The target is protein A33 of vaccinia virus, an envelope protein of the virus's extracellular form. The binder is an antibody Fv, with each chain numbered sequentially.

Target sequence: STTQYDHKESCNGLYYQGSCYILHSDYQMFSDAAANCTAESSTLPNKSDVMITWLIDYVEDTWGSDGNPITKTTSDYQDSDVSQEVRKYFCVKTMN

Starting antibody: VH: QVQLVQSGPEVKKPGTSMKISCKASGFTDDINSIQWVRQARGQRLEWIGWIKIDRGRTNYAQKFQERVTITRDMSTSTAYMELSSLRSEDTAVYYCAASPIFGDPYGYWGQGTLVTVSS VL: DIQMTQSPSSLSASVGDRVTITCRASQSIYDALNWYQQKPGRAPKLLIYAASNLASGVPSRFSGSGSGTDFTLTISSLQPEDFATYYCQQSYDYPYTFGQGTKLEIK

Here is the predicted structure of the unmutated complex.
């Protein structure tokens, strides 16, 4: 039989459509979270990529790539100044 | 061993409140969220609401919005669901289910808590 | 609310049979569909999440397929422990509604 390579099995996080979402439990401001992901050759999640999947329940309230917390609605974060908040975040890497 | 243990069965009169606990134990990673679901005898499962553990954010089905409160205590790894203004149609088995940070979404379920509302 | 309709409501089958249960959503839920097994007096047990992902510890005879509005749970060769009621649940939009269930009975 042929051994199948499964990118899901090599993802130490949440796997979706070729990408691995790895939780960082340290609380960081947006700019530091983004920098941490870049240092790992990764990015913060894009809201549009996760809004239509089961991932939204995990990434909600964590940093999104646009500098805002990810929510199912955009109105929640428009009513608050997020510049000084710290949050957990995911770093997203495409699996080769 | 990984499990969710719910508080025991309750018998309540109409107009009163009930509060069920759901204690998590044996998890190696944090829990992301807890959902609460009920099932009346012979009926389908009915979603009540959920809580995302990290910041305590909740969402409730509109049907329960005015009567339900879901909370958590991170220090004891316990979630709570309180339903007020009980009616006979609230008689059901109530379940909690957890999504760990890593693992299957809602892959762990409590044993269920029978709540009977009768005059 | 997104309505979830299962078909059939019940069916009888024999050990070794291939069984197919369907679930239809009233609007697209993409892949946000879970399948559960429930035996009398017991909590639901997750079988499949995100339409096609097999949950940990679930036998490989269970599989799920579909996206959008139409979803299928398949049991490739029924075992005695598979006689139960099966539910789908959408997790795309609140409230996360369930189907009415499909009772699978021994013939």
């Amino acid at each position: 039989s042929t051994t199948q390579y499964d990118h899901k099995e090599s993802c130490n996080g949440l796997y979706y459509q070729g990408s691995c979402y790895i939780l960082h439990s340290d609380y960081q401001m947006f700019s530091d979270a983004a920098a941490n992901c870049t240092a790992e050759s990764s990015t913060l999640p894009n809201k549009s990529d996760v809004m239509i999947t089961w991932l939204i329940d995990y990434v909600e309230d964590t940093w999104g790539s646009d500098g805002n917390p990810i929510t199912k609605t955009t109105s929640d974060y428009q009513d608050s100044d997020v510049s000084q908040e710290v949050r957990k975040y995911f770093c997203v890497k495409t699996m080769n | 061993q990984v499990q969710l243990v719910q508080s025991g069965p309750e018998v309540k009169k109409p107009g009163t409140s009930m509060k069920i606990s759901c204690k998590a134990s044996g998890f190696t990673d944090d829990i992301n969220s807890i959902q609460w679901v009920r099932q009346a005898r012979g009926q389908r499962l009915e979603w009540i609401g959920w809580i995302k553990i990290d910041r305590g954010r909740t969402n409730y089905a509109q049907k329960f919005q005015e009567r339900v409160t879901i909370t958590r205590d991170m220090s004891t790894s316990t979630a709570y669901m309180e339903l007020s203004s009980l009616r006979s149609e609230d008689t059901a088995v109530y379940y909690c289910a957890a999504s760990p940070i890593f693992g299957d979404p809602y892959g762990y379920w409590g044993q269920g808590t029978l709540v009977t509302v009768s005059s | 609310d997104i309505q979830m309709t299962q078909s059939p409501s019940s069916l009888s089958a024999s050990v070794g049979d291939r069984v197919t249960i369907t679930c239809r959503a009233s609007q697209s839920i993409y892949d946000a569909l879970n399948w559960y097994q429930q035996k009398p007096g017991r909590a639901p047990k997750l079988l499949i999440y995100a339409a096609s992902n097999l949950a940990s510890g679930v036998p490989s005879r269970f599989s799920g397929s579909g996206s959008g509005t139409d979803f299928t749970l398949t049991i490739s060769s029924l075992q005695p422990e598979d006689f139960a009621t099966y539910y789908c649940q959408q997790s795309y939009d609140y409230p996360y509604t369930f189907g009415q269930g499909t009772k699978l009975e021994i013939k």

The site includes the target's helical Asp57 and Tyr58, its strand residue Leu23, and loops bearing Tyr27, Ile52, Trp54, Glu60, Lys72 and Lys88. Every structure and outcome here is computed, not measured. Each step compares one mutation with the incumbent, the best design so far.

## Step 1: heavy Phe102

Heavy phenylalanine 102 to tyrosine changes a CDR-H3 ring that rests against the target's Gly13. Owing to this mutation, the complex is predicted to strengthen, and the variant becomes the incumbent. The tyrosine also reaches Leu14 and Leu23 and hydrogen-bonds to the Leu23 backbone. Its hydroxyl probably anchors the ring against this greasy patch.

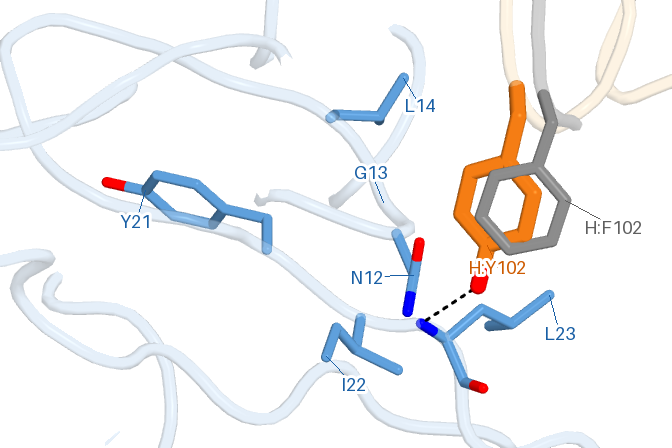
Heavy phenylalanine 102 (gray) to tyrosine (orange), with target residues including Gly13, Leu14 and Leu23 in blue. Throughout, dashed lines are the polar contacts of just the one model drawn; only those that persist from model to model count as bonds in the text.

## Step 2: heavy Asp54

Heavy aspartate 54 to asparagine neutralizes a CDR-H2 residue that hydrogen-bonds to the target's Tyr27 and forms a salt bridge with Lys88. Modelled with the target, the variant is seemingly a far weaker binder and is dropped. No reliable binding arrangement emerges. Since asparagine is nearly the same size, the lost charge is a likely cause.

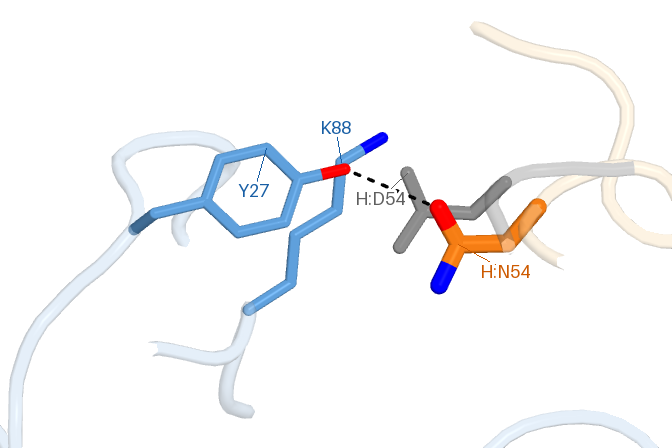
Heavy aspartate 54 to asparagine, with the target's Tyr27 and Lys88.

## Step 3: heavy Asp54

Heavy aspartate 54 to glutamate lengthens the acid facing the target's Tyr27 and Lys88. Predictions suggest this variant may well bind less tightly than the incumbent, which stays. Glutamate keeps the hydrogen bond and salt bridge, and light Asp31 gains contact with the target's Tyr16, but heavy Arg55 loses its salt bridge to the target's Asp61. The extra length may displace the loop.

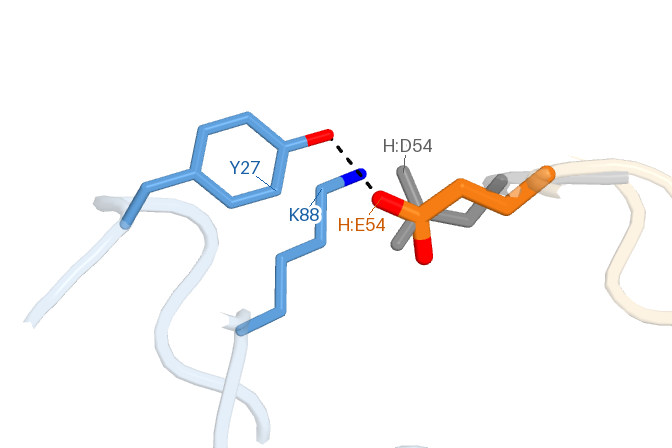
Heavy aspartate 54 to glutamate, with the target's Tyr27 and Lys88.

## Step 4: light Tyr94

Light tyrosine 94 to tryptophan enlarges a CDR-L3 ring that hydrogen-bonds to the target's Glu60 and leans on Lys72. With this mutation the modelled complex strengthens, giving a new incumbent. Tryptophan gives up the hydrogen bond but lies against both residues, its broad face plausibly suiting their aliphatic stems. New hydrogen bonds from heavy Arg57 to the target's Thr71 and heavy Tyr106 to its Asp57 may also help.

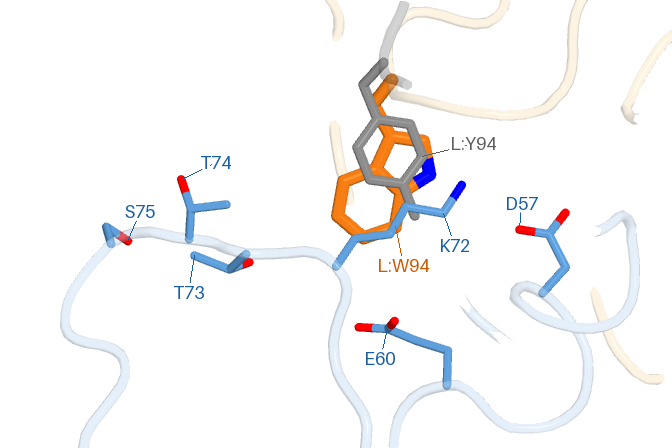
Light tyrosine 94 to tryptophan, with target residues including Glu60 and Lys72.

## Step 5: light Asp93

Light aspartate 93 to glutamate extends a CDR-L3 residue that only grazes the target's Lys72. The modelled variant seems no different as a binder, so the incumbent stands. Heavy Arg57 settles against the target's Asp76, but glutamate still only brushes Lys72, apparently gaining nothing from its longer reach.

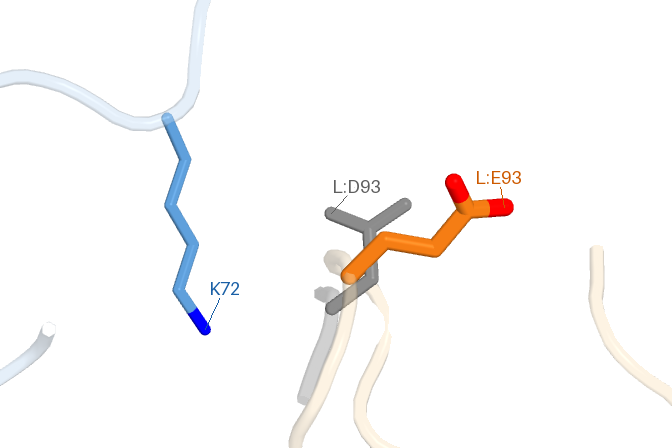
Light aspartate 93 to glutamate, with the target's Lys72.

## Step 6: light Asp93

Light aspartate 93 to serine removes the charge at the fringe of the target's Lys72. This variant is predicted to bind about as tightly as the incumbent and is set aside. Serine's contact is equally faint, though the light Ser91 backbone gains a hydrogen bond to Lys72. An acid near a lysine seems to matter little unless they really engage.

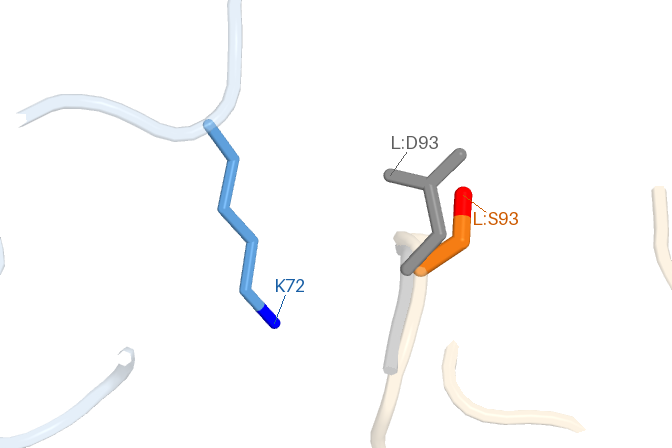
Light aspartate 93 to serine, with the target's Lys72.

## Step 7: heavy Tyr106

Heavy tyrosine 106 to tryptophan removes a CDR-H3 hydroxyl bonded to the target's Asp57. The complex is predicted to hold much as before, and tyrosine stays. Tryptophan hardly meets Asp57, and hydrogen bonds from heavy Lys52 and Gly103 to the target's Asp57 and Tyr58, respectively, disappear. Heavy Gln35 now bonds to Asp57, perhaps compensating.

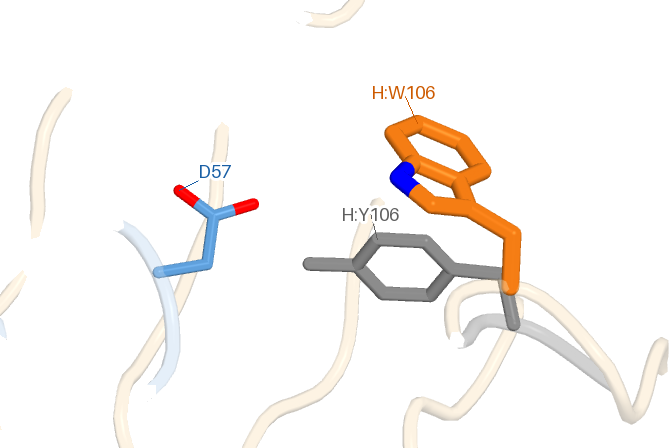
Heavy tyrosine 106 to tryptophan, with the target's Asp57.

## Step 8: light Tyr96

Light tyrosine 96 to serine removes a CDR-L3 ring that lies against the target's Asp57 and hydrogen-bonds to it and Lys72. The modelled variant appears to be an equivalent binder and is not adopted. Serine makes no lasting contact, and heavy Trp50 and Lys52 lose contacts with Asp57. The light Ser91 backbone bonds to Lys72, but the contacts do not fully explain this tolerance.

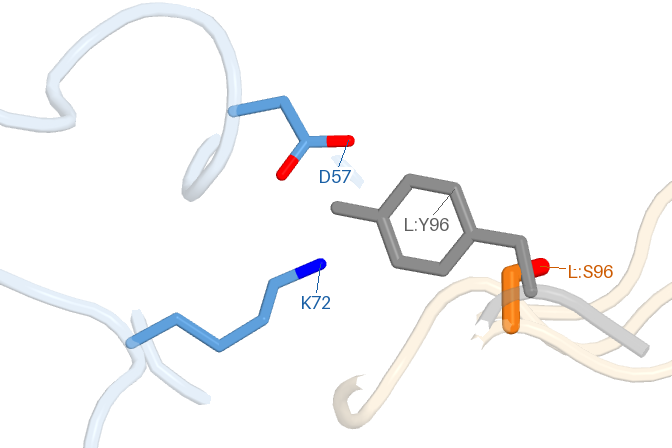
Light tyrosine 96 to serine, with the target's Asp57 and Lys72.

## Step 9: heavy Pro105

Heavy proline 105 to tryptophan replaces a CDR-H3 residue lightly touching the target's Trp54 and Tyr58. By prediction, this variant may well bind far less tightly than the incumbent, which remains. The complex cannot be modelled with confidence. Tryptophan may be too large for the space, or the loop may need proline's rigidity.

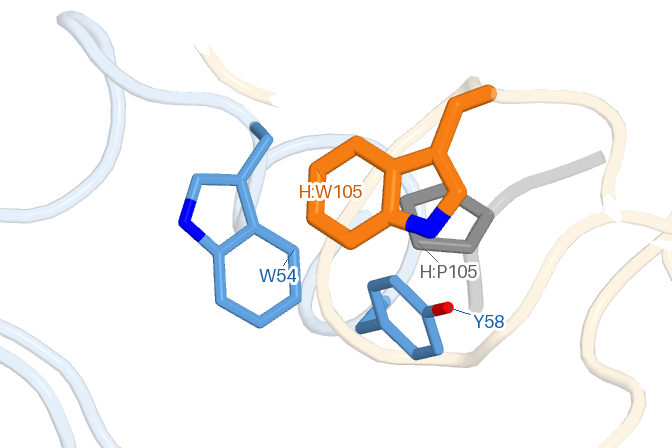
Heavy proline 105 to tryptophan, laid onto the incumbent's pose beside the target's Trp54 and Tyr58.

## Step 10: light Ala32

Light alanine 32 to valine enlarges a CDR-L1 residue with no consistent target contact. Owing to this mutation, the predicted complex strengthens, and the variant takes over as incumbent. Valine meets the target's Thr53, while heavy Pro105 sits more firmly against Trp54. The added methyl groups probably fill a small gap.

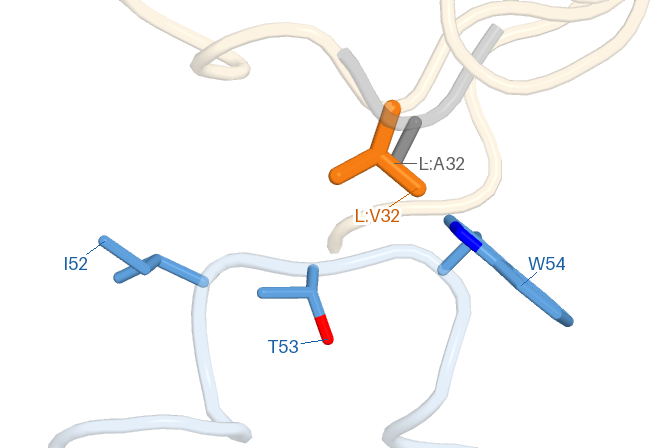
Light alanine 32 to valine, with the target's Ile52, Thr53 and Trp54.

## Step 11: heavy Gly103

Heavy glycine 103 to tryptophan adds bulk where the CDR-H3 backbone hydrogen-bonds to the target's Tyr58. The modelled variant is seemingly a weaker binder, so glycine stays. That bond survives and the heavy Pro100 backbone adds another, but heavy Pro105 pulls away from the target's Trp54 and Tyr58. The ring finds no partner and probably distorts the loop.

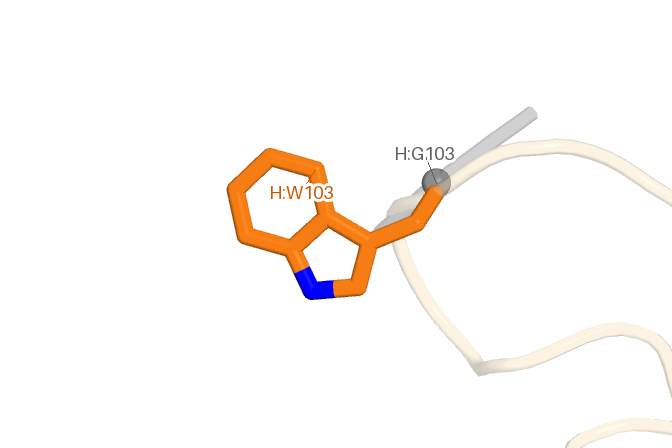
Heavy glycine 103 to tryptophan, with no target residue near enough to draw.

## Step 12: light Tyr92

Light tyrosine 92 to phenylalanine alters a CDR-L3 residue that rests on the target's Ile52 and bonds through its backbone to Lys72. This variant is expected to bind about as tightly as the incumbent, which is retained. Both interactions persist, suggesting the hydroxyl is dispensable.

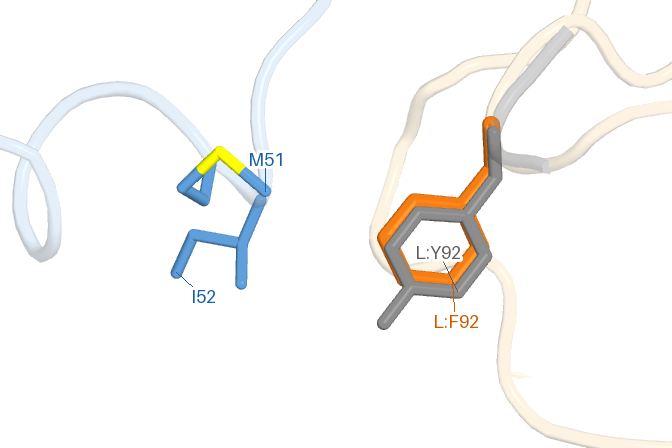
Light tyrosine 92 to phenylalanine, with the target's Met51 and Ile52.

## Step 13: heavy Asp54

Heavy aspartate 54 to glutamine puts a longer, neutral residue in place of the acid bonded to the target's Tyr27 and Lys88. The predicted complex weakens, and aspartate stays. Glutamine touches Lys88 without a salt bridge and bonds to Tyr27 through its backbone. Both charge and short reach seem to matter here, though the contacts do not explain why asparagine's setback is larger.

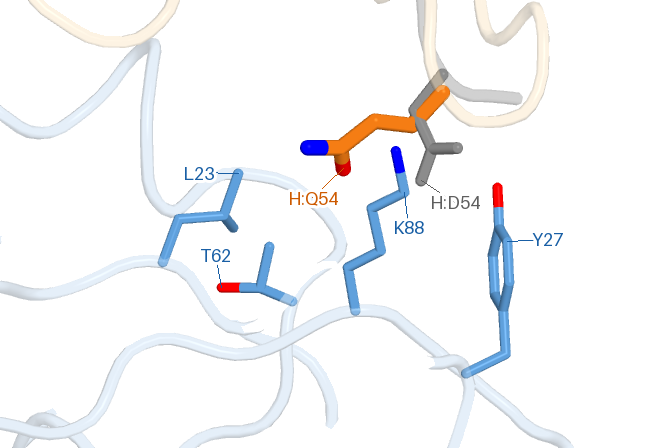
Heavy aspartate 54 to glutamine, with target residues including Tyr27 and Lys88.

## Step 14: light Asn53

Light asparagine 53 to histidine changes a CDR-L2 residue that bonds to the target's Lys8 in the starting design but has no persistent contact in the incumbent. The modelled variant seems no different as a binder and is passed over. Histidine also stays unengaged, probably lying beyond the working interface.

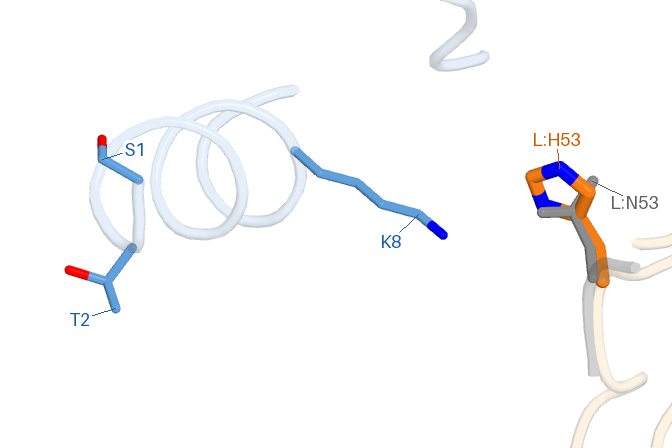
Light asparagine 53 to histidine, with the target's Ser1, Thr2 and Lys8.

## Step 15: light Tyr96

Light tyrosine 96 to glutamine swaps the ring bonded to the target's Asp57 and Lys72 for a flexible amide. In prediction, this variant may well bind as tightly as the incumbent, which stays. Glutamine keeps the Asp57 bond, while heavy Lys52 loses its bond to that residue's backbone. Light Ser91 bonds to the target's Lys72, and heavy Arg55 meets its Arg87. As with serine, neighbors may make up for the missing ring.

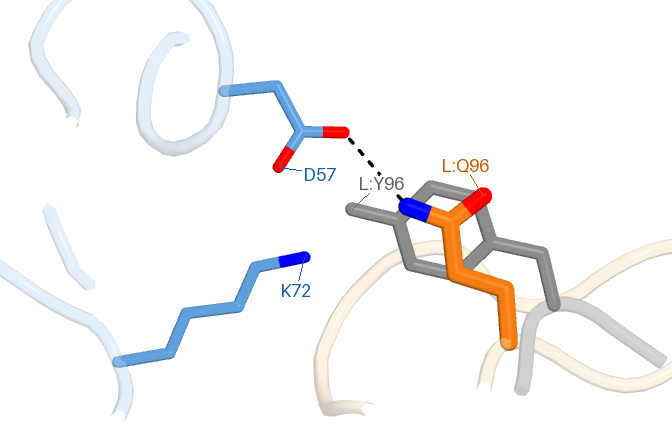
Light tyrosine 96 to glutamine, with the target's Asp57 and Lys72.

## Step 16: heavy Ser99

Heavy serine 99 to histidine enlarges a CDR-H3 residue nestled against the target's Tyr58. Owing to this mutation, the predicted complex weakens sharply, and serine stays. Histidine touches both Asp57 and Tyr58, but heavy Asn32, Lys52 and Pro105 lose contacts with the target's Tyr58, Asp57 and Trp54, respectively. The ring likely wedges the surfaces apart.

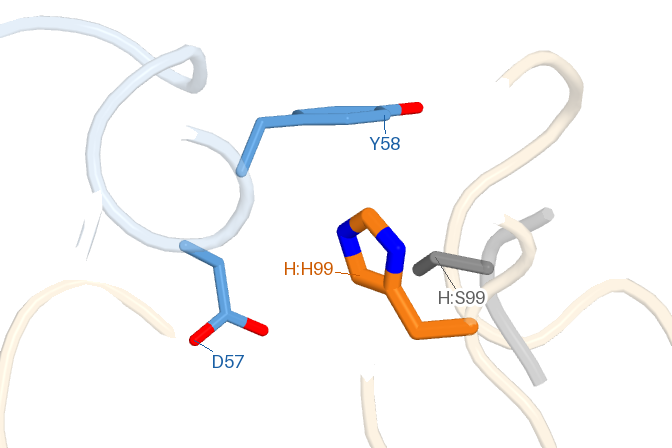
Heavy serine 99 to histidine, with the target's Asp57 and Tyr58.

## What A33 wants from a binder

The best design combines heavy Tyr102, light Trp94 and light Val32. It is predicted to bind far better than the starting antibody, through a confidently modelled interface.

Final antibody: VH: QVQLVQSGPEVKKPGTSMKISCKASGFTDDINSIQWVRQARGQRLEWIGWIKIDRGRTNYAQKFQERVTITRDMSTSTAYMELSSLRSEDTAVYYCAASPIYGDPYGYWGQGTLVTVSS VL: DIQMTQSPSSLSASVGDRVTITCRASQSIYDVLNWYQQKPGRAPKLLIYAASNLASGVPSRFSGSGSGTDFTLTISSLQPEDFATYYCQQSYDWPYTFGQGTKLEIK

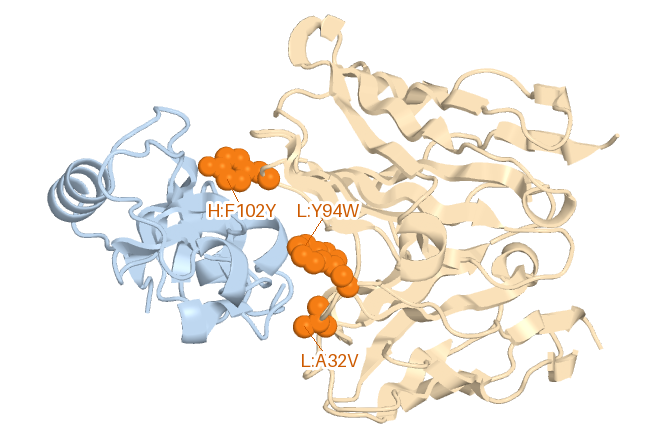
The final complex, with the target pale blue, the antibody pale orange and the mutated side chains as orange spheres.

The predictions favor a short acid at heavy 54 for the target's Tyr27 and Lys88, a hydroxyl-bearing ring at heavy 102 for Leu23, a broad aromatic at light 94 for Glu60 and Lys72, and a small branched hydrophobe at light 32 for Thr53. Heavy Trp50, Lys52, Arg55 and Arg57 engage the target's acidic Asp57, Glu60, Asp61 and Asp76, though no step tests them.

Light 53, 92, 93 and 96 and heavy 106 tolerate the substitutions tried, without predicted gain. The predictions argue against neutralizing or lengthening heavy Asp54, and against bulky rings at heavy 99, 103 and 105, where compact residues appear to let CDR-H3 fit around the target's Trp54 and Tyr58.